# A nanobody on the helical face of an ATP-binding protein

The surface this nanobody covers is mostly helical, a mix of greasy patches and charged side chains, with a short loop and the start of a strand at one edge. It belongs to an ATP-binding protein from Thermomonosporaceae, and the chain shown may be only one domain of it. No laboratory measurements were made: structures and binding effects alike are computational predictions.

Target sequence: MEWTLTYPGLPAMVPAARAFVRAMLEETPRAEDVELVTSELVANSLRHTPAGLSGGTFTVAVTVRHGWARVAVTDSGSGDWRHAASRPGDDEEYGRGLLIVEVCADKAGHDVAEDGQTMWAEFTWRIR

Starting nanobody sequence: QVQLVESGGGLVQAGASLRLSCAASGSLSTFSLSFMGWYRQAPGKQRELVAAIVGSSGKTNYADSVKGRFTISRDRAKNMVYLQMNSLKPEDTAVYYCNFYGKGYPEPDDSWGQGTQVTVSS

Predicted complex (target, then binder):
């Protein structure tokens, strides 16, 4: 099962993105971890990529399978995001966000494409 | 809002142990939806994560400098988070802060304690 929603690149959309992810994963034991991670991925997209600029967007994709889930946040791909390839170490809030993703998710990463970047996280659990 | 009170700090010699406690109170309905941690800040340095525990899964994370020496744990019934610090070194000297980061609506709860001083002398 896969669901996708695209939002205006505005901080006011973060609660809606969290509610979307929570609803799709409510019946799993990982819903809480996924919601927290999504909040951090969206905040990152708004703060450090073109999605946070006027007219930008971010897209949240949720995939759920037996004992496995993935959340991905994709920005619009306009602007200077390619110049921020190194990990930020100059913003305590940003560094804490990445730490939360690393601790709460089982795997995480980013993919760079012609028209943007996707930050993603994967979650596993036992099926019983 | 969640309120946090740290305790257990003090002055000890290198090689000693301390146990820090963090008592959480307030609107604790989100405790299972939380990321809690111990951070420390030495004079002239930035605050850094020491150890963290996820409220729902109980997964833990440690800074490399404390792995094998420090253990984070929780008591959900008492709303407590602990940091057991063994084999303390002078480099561990800092103010230690408890942090609660939980899902609040519409904003996450991001609460900090007042800090407890840990001083390790040689």
């Amino acid at each position: 099962m896969e669901w996708t929603l695209t939002y205006p690149g505005l901080p006011a959309m973060v609660p809606a993105a969290r509610a979307f992810v929570r609803a799709m994963l409510e019946e799993t034991p990982r819903a809480e971890d996924v919601e927290l991670v999504t909040s951090e991925l969206v905040a990152n997209s708004l703060r450090h990529t073109p999605a946070g600029l006027s007219g930008g967007t971010f897209t949240v994709a949720v995939t759920v399978r037996h004992g496995w889930a993935r959340v991905a946040v994709t920005d619009s791909g306009s602007g200077d995001w390619r110049h921020a390839a190194s990990r930020p170490g100059d913003d305590e809030e940003y560094g804490r966000g990445l730490l939360i993703v690393e601790v709460c998710a089982d795997k995480a990463g980013h993919d760079v494409a012609e028209d943007g970047q996707t930050m993603w996280a994967e979650f596993t659990w036992r099926i019983r | 809002q969640v309120q946090l009170v740290e305790s257990g700090g003090g002055l000890v010699q290198a090689g000693a142990s301390l146990r820090l406690s963090c008592a959480a109170s307030g609107s604790l309905s989100t405790f299972s939806l939380s990321f809690m941690g111990w951070y420390r800040q030495a004079p002239g340095k930035q605050r850094e994560l020491v150890a963290a525990i996820v409220g729902s899964s109980g997964k833990t994370n440690y800074a490399d400098s404390v792995k094998g020496r420090f253990t984070i744990s929780r008591d959900r019934a008492k709303n407590m988070v602990y940091l057991q610090m063994n084999s303390l070194k002078p480099e561990d000297t800092a103010v230690y802060y408890c942090n609660f980061y939980g899902k609040g609506y519409p904003e996450p709860d991001d609460s900090w304690g007042q800090g407890t001083q840990v001083t390790v002398s040689s």

Residues are numbered sequentially along each chain, not by an antibody scheme. In the starting model, binder F35 (CDR1) packed on target L99, I100 and V103. Binder Y101 (CDR3) packed on target E40 and I100 and hydrogen-bonded to E40, while binder D110 (CDR3) formed a salt bridge with target R96. In CDR2, binder S56 hydrogen-bonded to target D33, and binder K59 paired with target D106 despite target R30 nearby. This design was the first baseline.

## N61R

This swap replaced a small polar residue in CDR2 with a long, positively charged one. Predicted affinity was essentially unchanged, so the baseline stayed as it was. N61 had packed on target V103; R61 kept that contact, added L99 and formed a salt bridge with target E102. The contacts do not explain why this extra pairing brought no predicted gain.

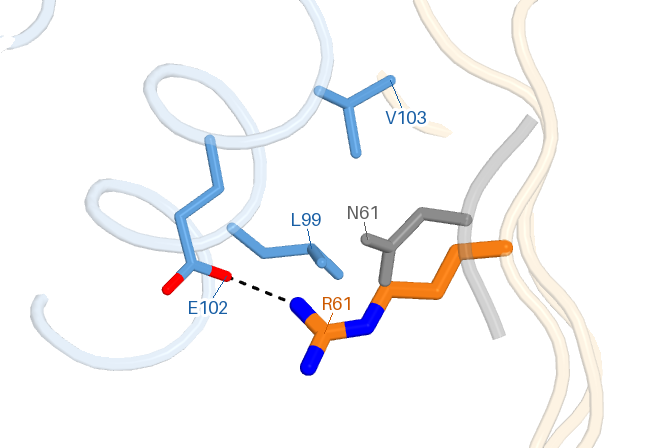
Close-up of N61R with target residues L99, E102 and V103; the old side chain is gray, the new one orange and the target's residues blue. Here and below, any dashes link polar atoms that lie close in one sampled model; the text follows the consensus of the predictions, so the two can differ.

## E107D

Here an acidic CDR3 residue became a shorter acidic one. The design ranked better and became the new baseline. Neither E107 nor D107 had a steady contact with the target, but the modelled pose shifted. Binder Y105 now packed on target V14 and S39, and its backbone hydrogen-bonded to target R18. The benefit may have come through this resettling of CDR3, though the contacts do not show how the shorter side chain caused it.

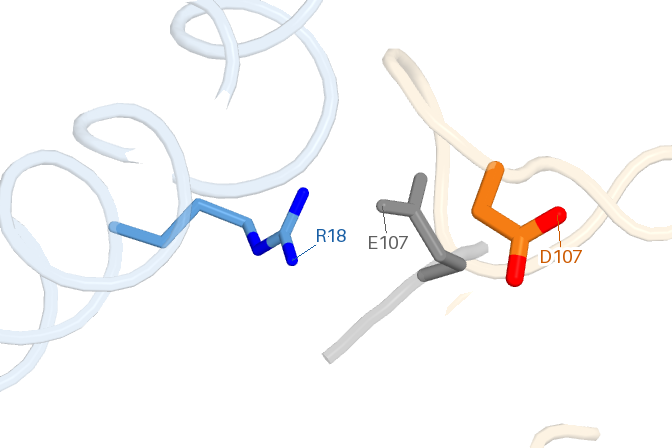
Close-up of E107D with target residue R18.

## S34G

This CDR1 swap removed a small polar side chain. It was predicted to leave affinity about level, and the baseline was kept. Both S34 and G34 only grazed target L36. Elsewhere, binder V54 gained packing on target V103, and the backbone of binder K103 gained a hydrogen bond to target S39. With so little contact at position 34, losing the serine side chain probably cost little.

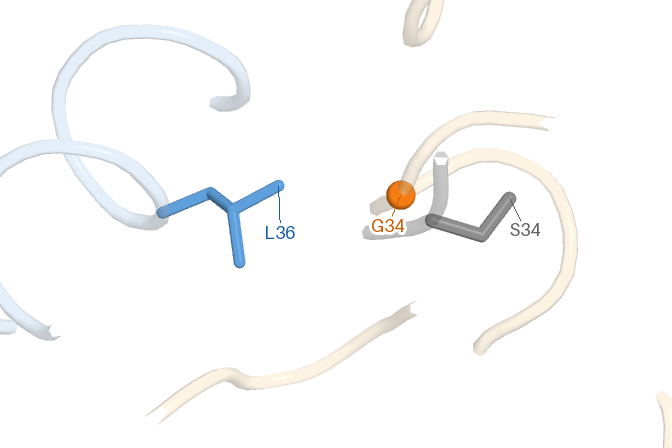
Close-up of S34G with target residue L36.

## K59R

One positive CDR2 side chain replaced another. The two designs ranked about equally, so the baseline did not change. In the baseline, K59's side chain hydrogen-bonded to the backbone of target V103. R59 instead packed on target V103 and C104 and formed a salt bridge with D106, while sitting close to the like-charged R30. That repulsion may have offset the new pairing.

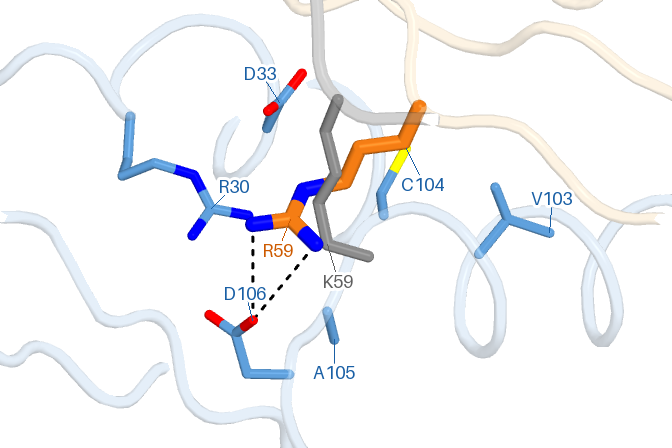
Close-up of K59R with target residues R30, D33, V103, C104, A105 and D106.

## K59R with Y101E

This design joined the CDR2 lysine-to-arginine swap to a CDR3 change from an aromatic residue to an acidic one. It ranked far worse, and the baseline was retained. K59 had bonded to the backbone of target V103, while Y101 had packed on target E40 and I100 and hydrogen-bonded to E40. The variant's placement was too uncertain for its new contacts to be read. Since K59R alone had been neutral, Y101E is the likelier source of the loss, perhaps because it set a negative charge near E40.

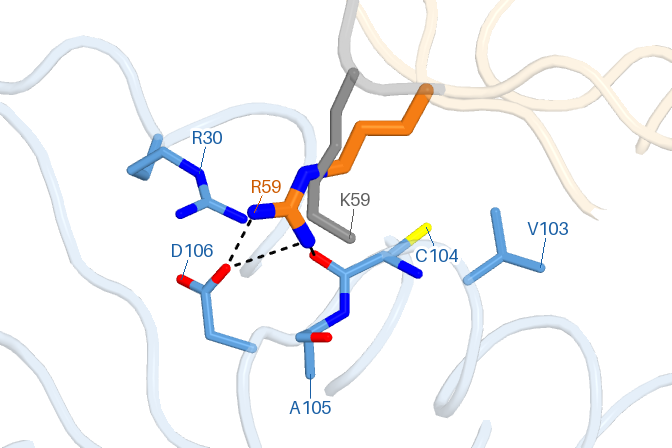
Close-up of K59R, from the design that also carried Y101E, with target residues R30, V103, C104, A105 and D106.

## G104M with Y105F

Two neighboring CDR3 residues changed: glycine to bulky methionine, and tyrosine to phenylalanine. The pair was expected to reduce affinity greatly, and the baseline stood. G104 had lightly touched target R18, L36, S39 and E40. Y105 had packed on target P11, V14, S39, A43 and L46, with backbone hydrogen bonds to R18 and E40. The model gave no dependable arrangement for the variant. Methionine may have been too large for glycine's place, but this design could not separate the two swaps.

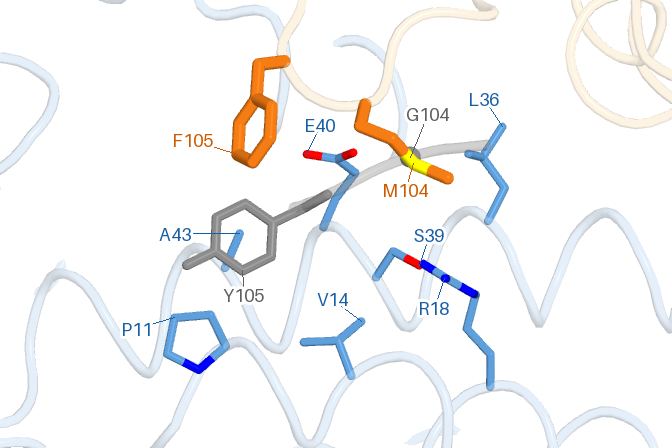
Close-up of G104M and Y105F, laid onto the earlier design's pose, with target residues P11, V14, R18, L36, S39, E40 and A43.

## Y101F

This CDR3 swap kept the aromatic ring and removed its hydroxyl. Predicted affinity fell sharply, leaving the baseline in place. Y101 had packed on target E40 and I100 and hydrogen-bonded to E40; the position of F101 could not be modelled reliably. As phenylalanine cannot make that hydrogen bond, the result suggests that the polar contact with E40 mattered as well as the ring.

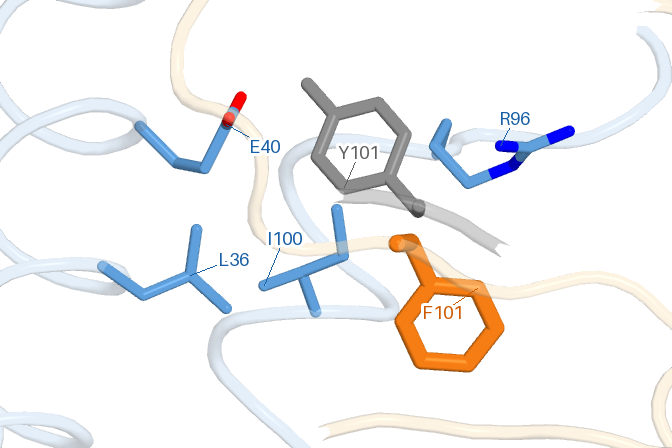
Close-up of Y101F, laid onto the earlier design's pose, with target residues L36, E40, R96 and I100.

## G104V

Here the CDR3 glycine gained a branched, greasy side chain. The design underperformed in silico, by a clear margin but not a drastic one, and was not carried forward. V104 still only brushed target R18, yet the pose moved. Binder F35 gained target R96 but lost V103, binder R47 paired with target E92, and binder V54 packed on target V103. In exchange, Y101 lost its hydrogen bond to target E40, and Y105 lost its backbone bond to R18. The added bulk probably disturbed CDR3 more than the new contacts repaid.

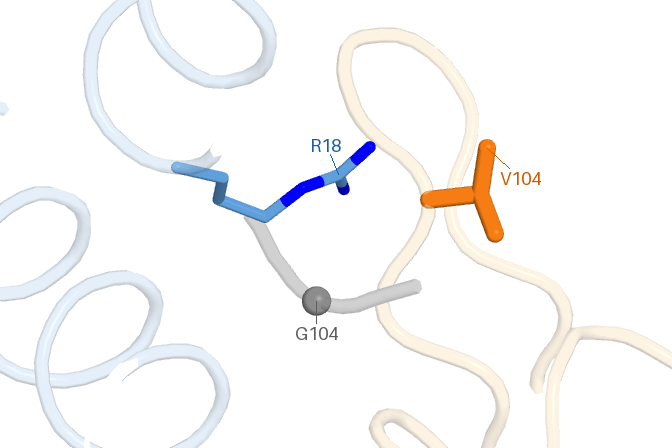
Close-up of G104V, with the old binder laid onto the new pose, and target residue R18.

## F35Y with Y101F

This design added a hydroxyl to a CDR1 aromatic and removed one from a CDR3 aromatic. It was predicted to destabilize the complex strongly, so the baseline remained. F35 had packed on target I100 and V103, and Y101 had packed on I100 and E40 while hydrogen-bonding to E40. No trustworthy pose emerged for the variant. Y101F had been strongly unfavorable alone, which could account for the result; F35Y's own effect stayed hidden.

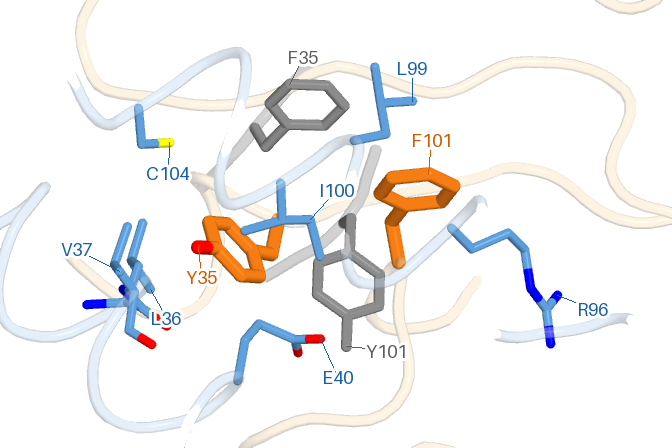
Close-up of F35Y and Y101F with target residues L36, V37, E40, R96, L99, I100 and C104.

## F35Y with D110M

The CDR1 phenylalanine-to-tyrosine swap came here with a CDR3 change from aspartate to uncharged methionine. The design ranked much worse, and the baseline was unchanged. F35 had packed on target I100 and V103, while D110 had formed a salt bridge with target R96. The variant's contacts could not be read with confidence. Methionine cannot replace that charge pairing, a plausible part of the loss, but the swaps were not separated.

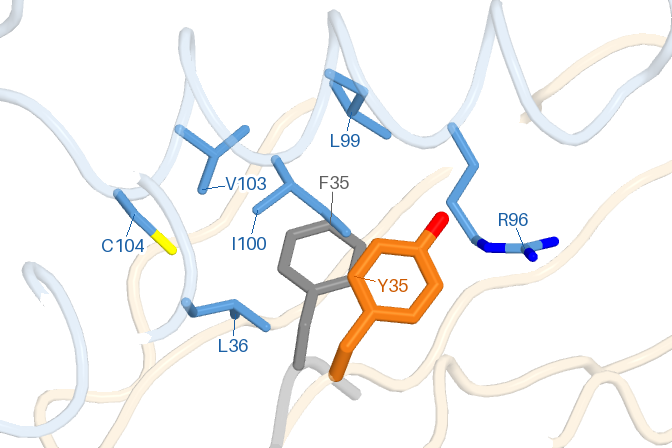
Close-up of F35Y, from the design that also carried D110M, with target residues L36, R96, L99, I100, V103 and C104.

## L33V with S34F

Two adjacent CDR1 residues changed, one to a shorter greasy side chain and the other to a large aromatic. Predicted affinity dropped steeply, and the baseline held. L33 had packed on target E32 and E35, while S34 had only skimmed L36. The variant had no dependable pose. Phenylalanine's bulk may have been hard to place, although valine's share of the loss is unknown.

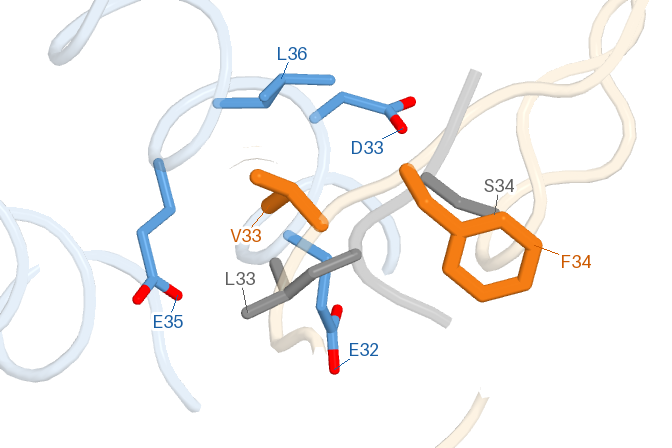
Close-up of L33V and S34F, laid onto the earlier design's pose, with target residues E32, D33, E35 and L36.

## S34Y with Y105F

This design put a large aromatic in CDR1 and removed the hydroxyl from a CDR3 tyrosine. It ranked far below the baseline, which was kept. S34 had made only a marginal contact with target L36. Y105 had packed on target P11, V14, S39, A43 and L46, and its backbone had bonded to R18 and E40. The new arrangement was unresolved, and the earlier contacts do not show which swap did the damage.

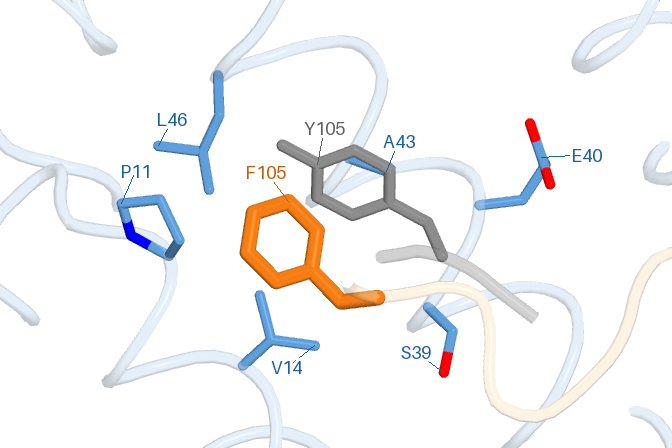
Close-up of Y105F, from the design that also carried S34Y, with target residues P11, V14, S39, E40, A43 and L46.

## D110E

This CDR3 swap lengthened an acidic side chain without changing its charge. It was expected to reduce affinity, and the baseline stayed. E110 preserved the salt bridge with target R96. Binder F35 gained packing on R96 but lost V103, and binder Y105 lost its packing on target S39. The longer acid may have held R96 at the cost of neighboring fit.

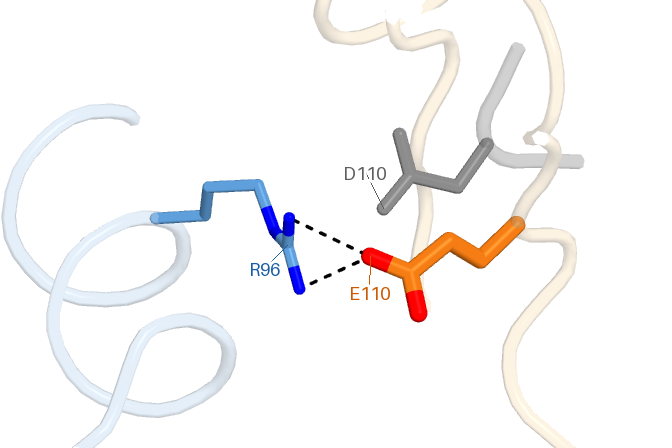
Close-up of D110E with target residue R96.

## F35Y with V54W

A CDR1 phenylalanine became tyrosine while a CDR2 valine became the much larger tryptophan. The combination greatly underperformed in silico, and the baseline was left alone. F35 had packed on target I100 and V103, and V54 on target C104. The variant could not be placed confidently. Tryptophan's size may have been a problem near C104, but neither swap can be blamed separately.

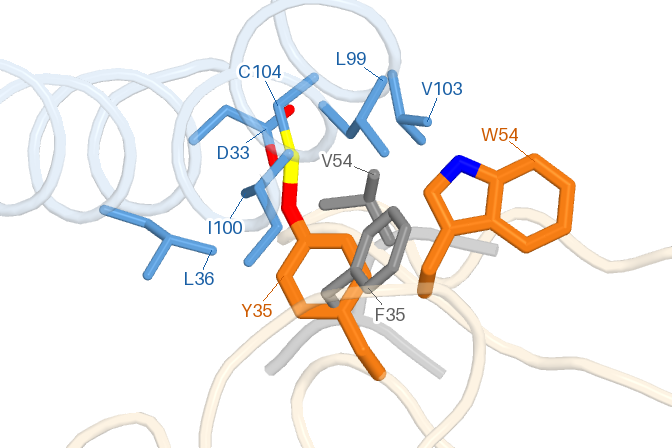
Close-up of F35Y and V54W with target residues D33, L36, L99, I100, V103 and C104.

## F35V with P108K

This design exchanged a CDR1 aromatic for a smaller greasy residue and a CDR3 proline for lysine. It was predicted to stabilize the complex by a large margin and became the new baseline. V35 kept the packing on target I100 but gave up V103, which binder A52 and V54 now covered. Binder K59 also packed on target D106. P108 had made no steady contact, and K108 only grazed target E93. The smaller side chain may have let CDR2 settle closer, but the two swaps were never separated.

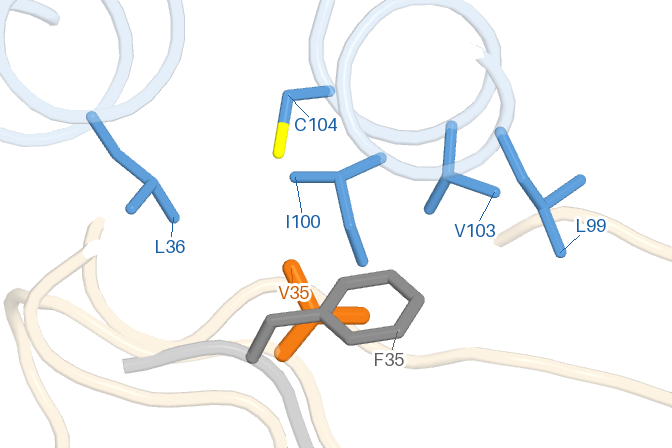
Close-up of F35V, from the design that also carried P108K, with target residues L36, L99, I100, V103 and C104.

## S32R with L33R

Two neighboring CDR1 residues, one polar and one greasy, both became arginine. The design outperformed the baseline in silico and replaced it. S32 had packed on and hydrogen-bonded to target E32; R32 kept the packing and formed a salt bridge there. L33 had packed on target E32 and E35; R33 packed on R18, E35 and L36 and paired with E35. Binder P106 also gained packing on target P11, while K59 lost D106 and the backbone of K103 lost its bond to R18. The acidic partners probably outweighed the nearby like charges of R18 and R22, though credit belongs to the pair.

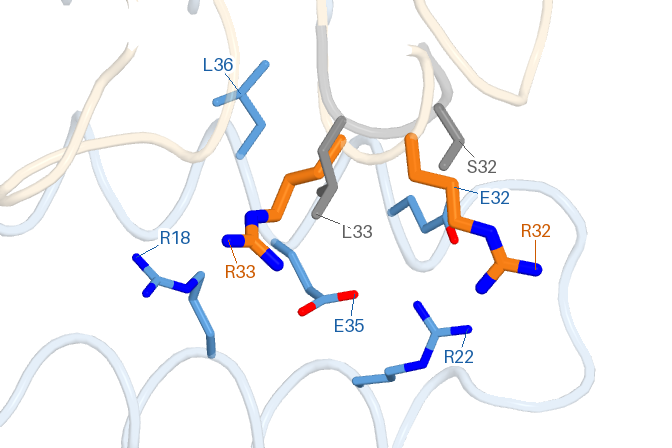
Close-up of S32R and L33R with target residues R18, R22, E32, E35 and L36.

## The overall best

The S32R and L33R design ranked best overall and far better than the start. It also carried E107D, F35V and P108K, and its interface was modelled with confidence.

Final nanobody sequence: QVQLVESGGGLVQAGASLRLSCAASGSLSTFRRSVMGWYRQAPGKQRELVAAIVGSSGKTNYADSVKGRFTISRDRAKNMVYLQMNSLKPEDTAVYYCNFYGKGYPDKDDSWGQGTQVTVSS

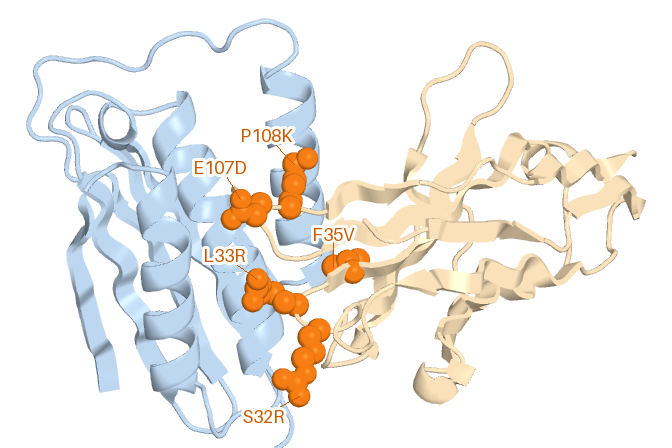
The whole final complex, with the target pale blue, the binder pale orange and the side chains that differ from the start shown as orange spheres.

## What this target wants from a binder

The predictions favored positive side chains at binder positions 32 and 33, facing target E32 and E35, though the two arginines were only modelled together. At position 35, a compact greasy residue over target I100 did well alongside P108K. Tyrosine there appeared only in failed combinations, so its own effect is unknown.

CDR3 carried much of the interface. Position 101 favored tyrosine, which offers both a ring and a hydrogen bond to target E40; phenylalanine was strongly unfavorable, and glutamate probably was too. Position 104 favored glycine, and added bulk is best avoided. Tyrosine at 105 covered the greasy patch around target P11, V14, A43 and L46; phenylalanine failed there, but only in combinations. Position 110 favored aspartate opposite target R96, since even glutamate ranked worse. Position 107 favored aspartate over glutamate without touching the target.

Other positions were more forgiving. Lysine and arginine ranked alike at 59, as did asparagine and arginine at 61, so an added salt bridge did not guarantee a predicted gain. Position 34 tolerated serine or glycine, while large aromatics there, like tryptophan at 54, remain doubtful because they were only modelled with other swaps.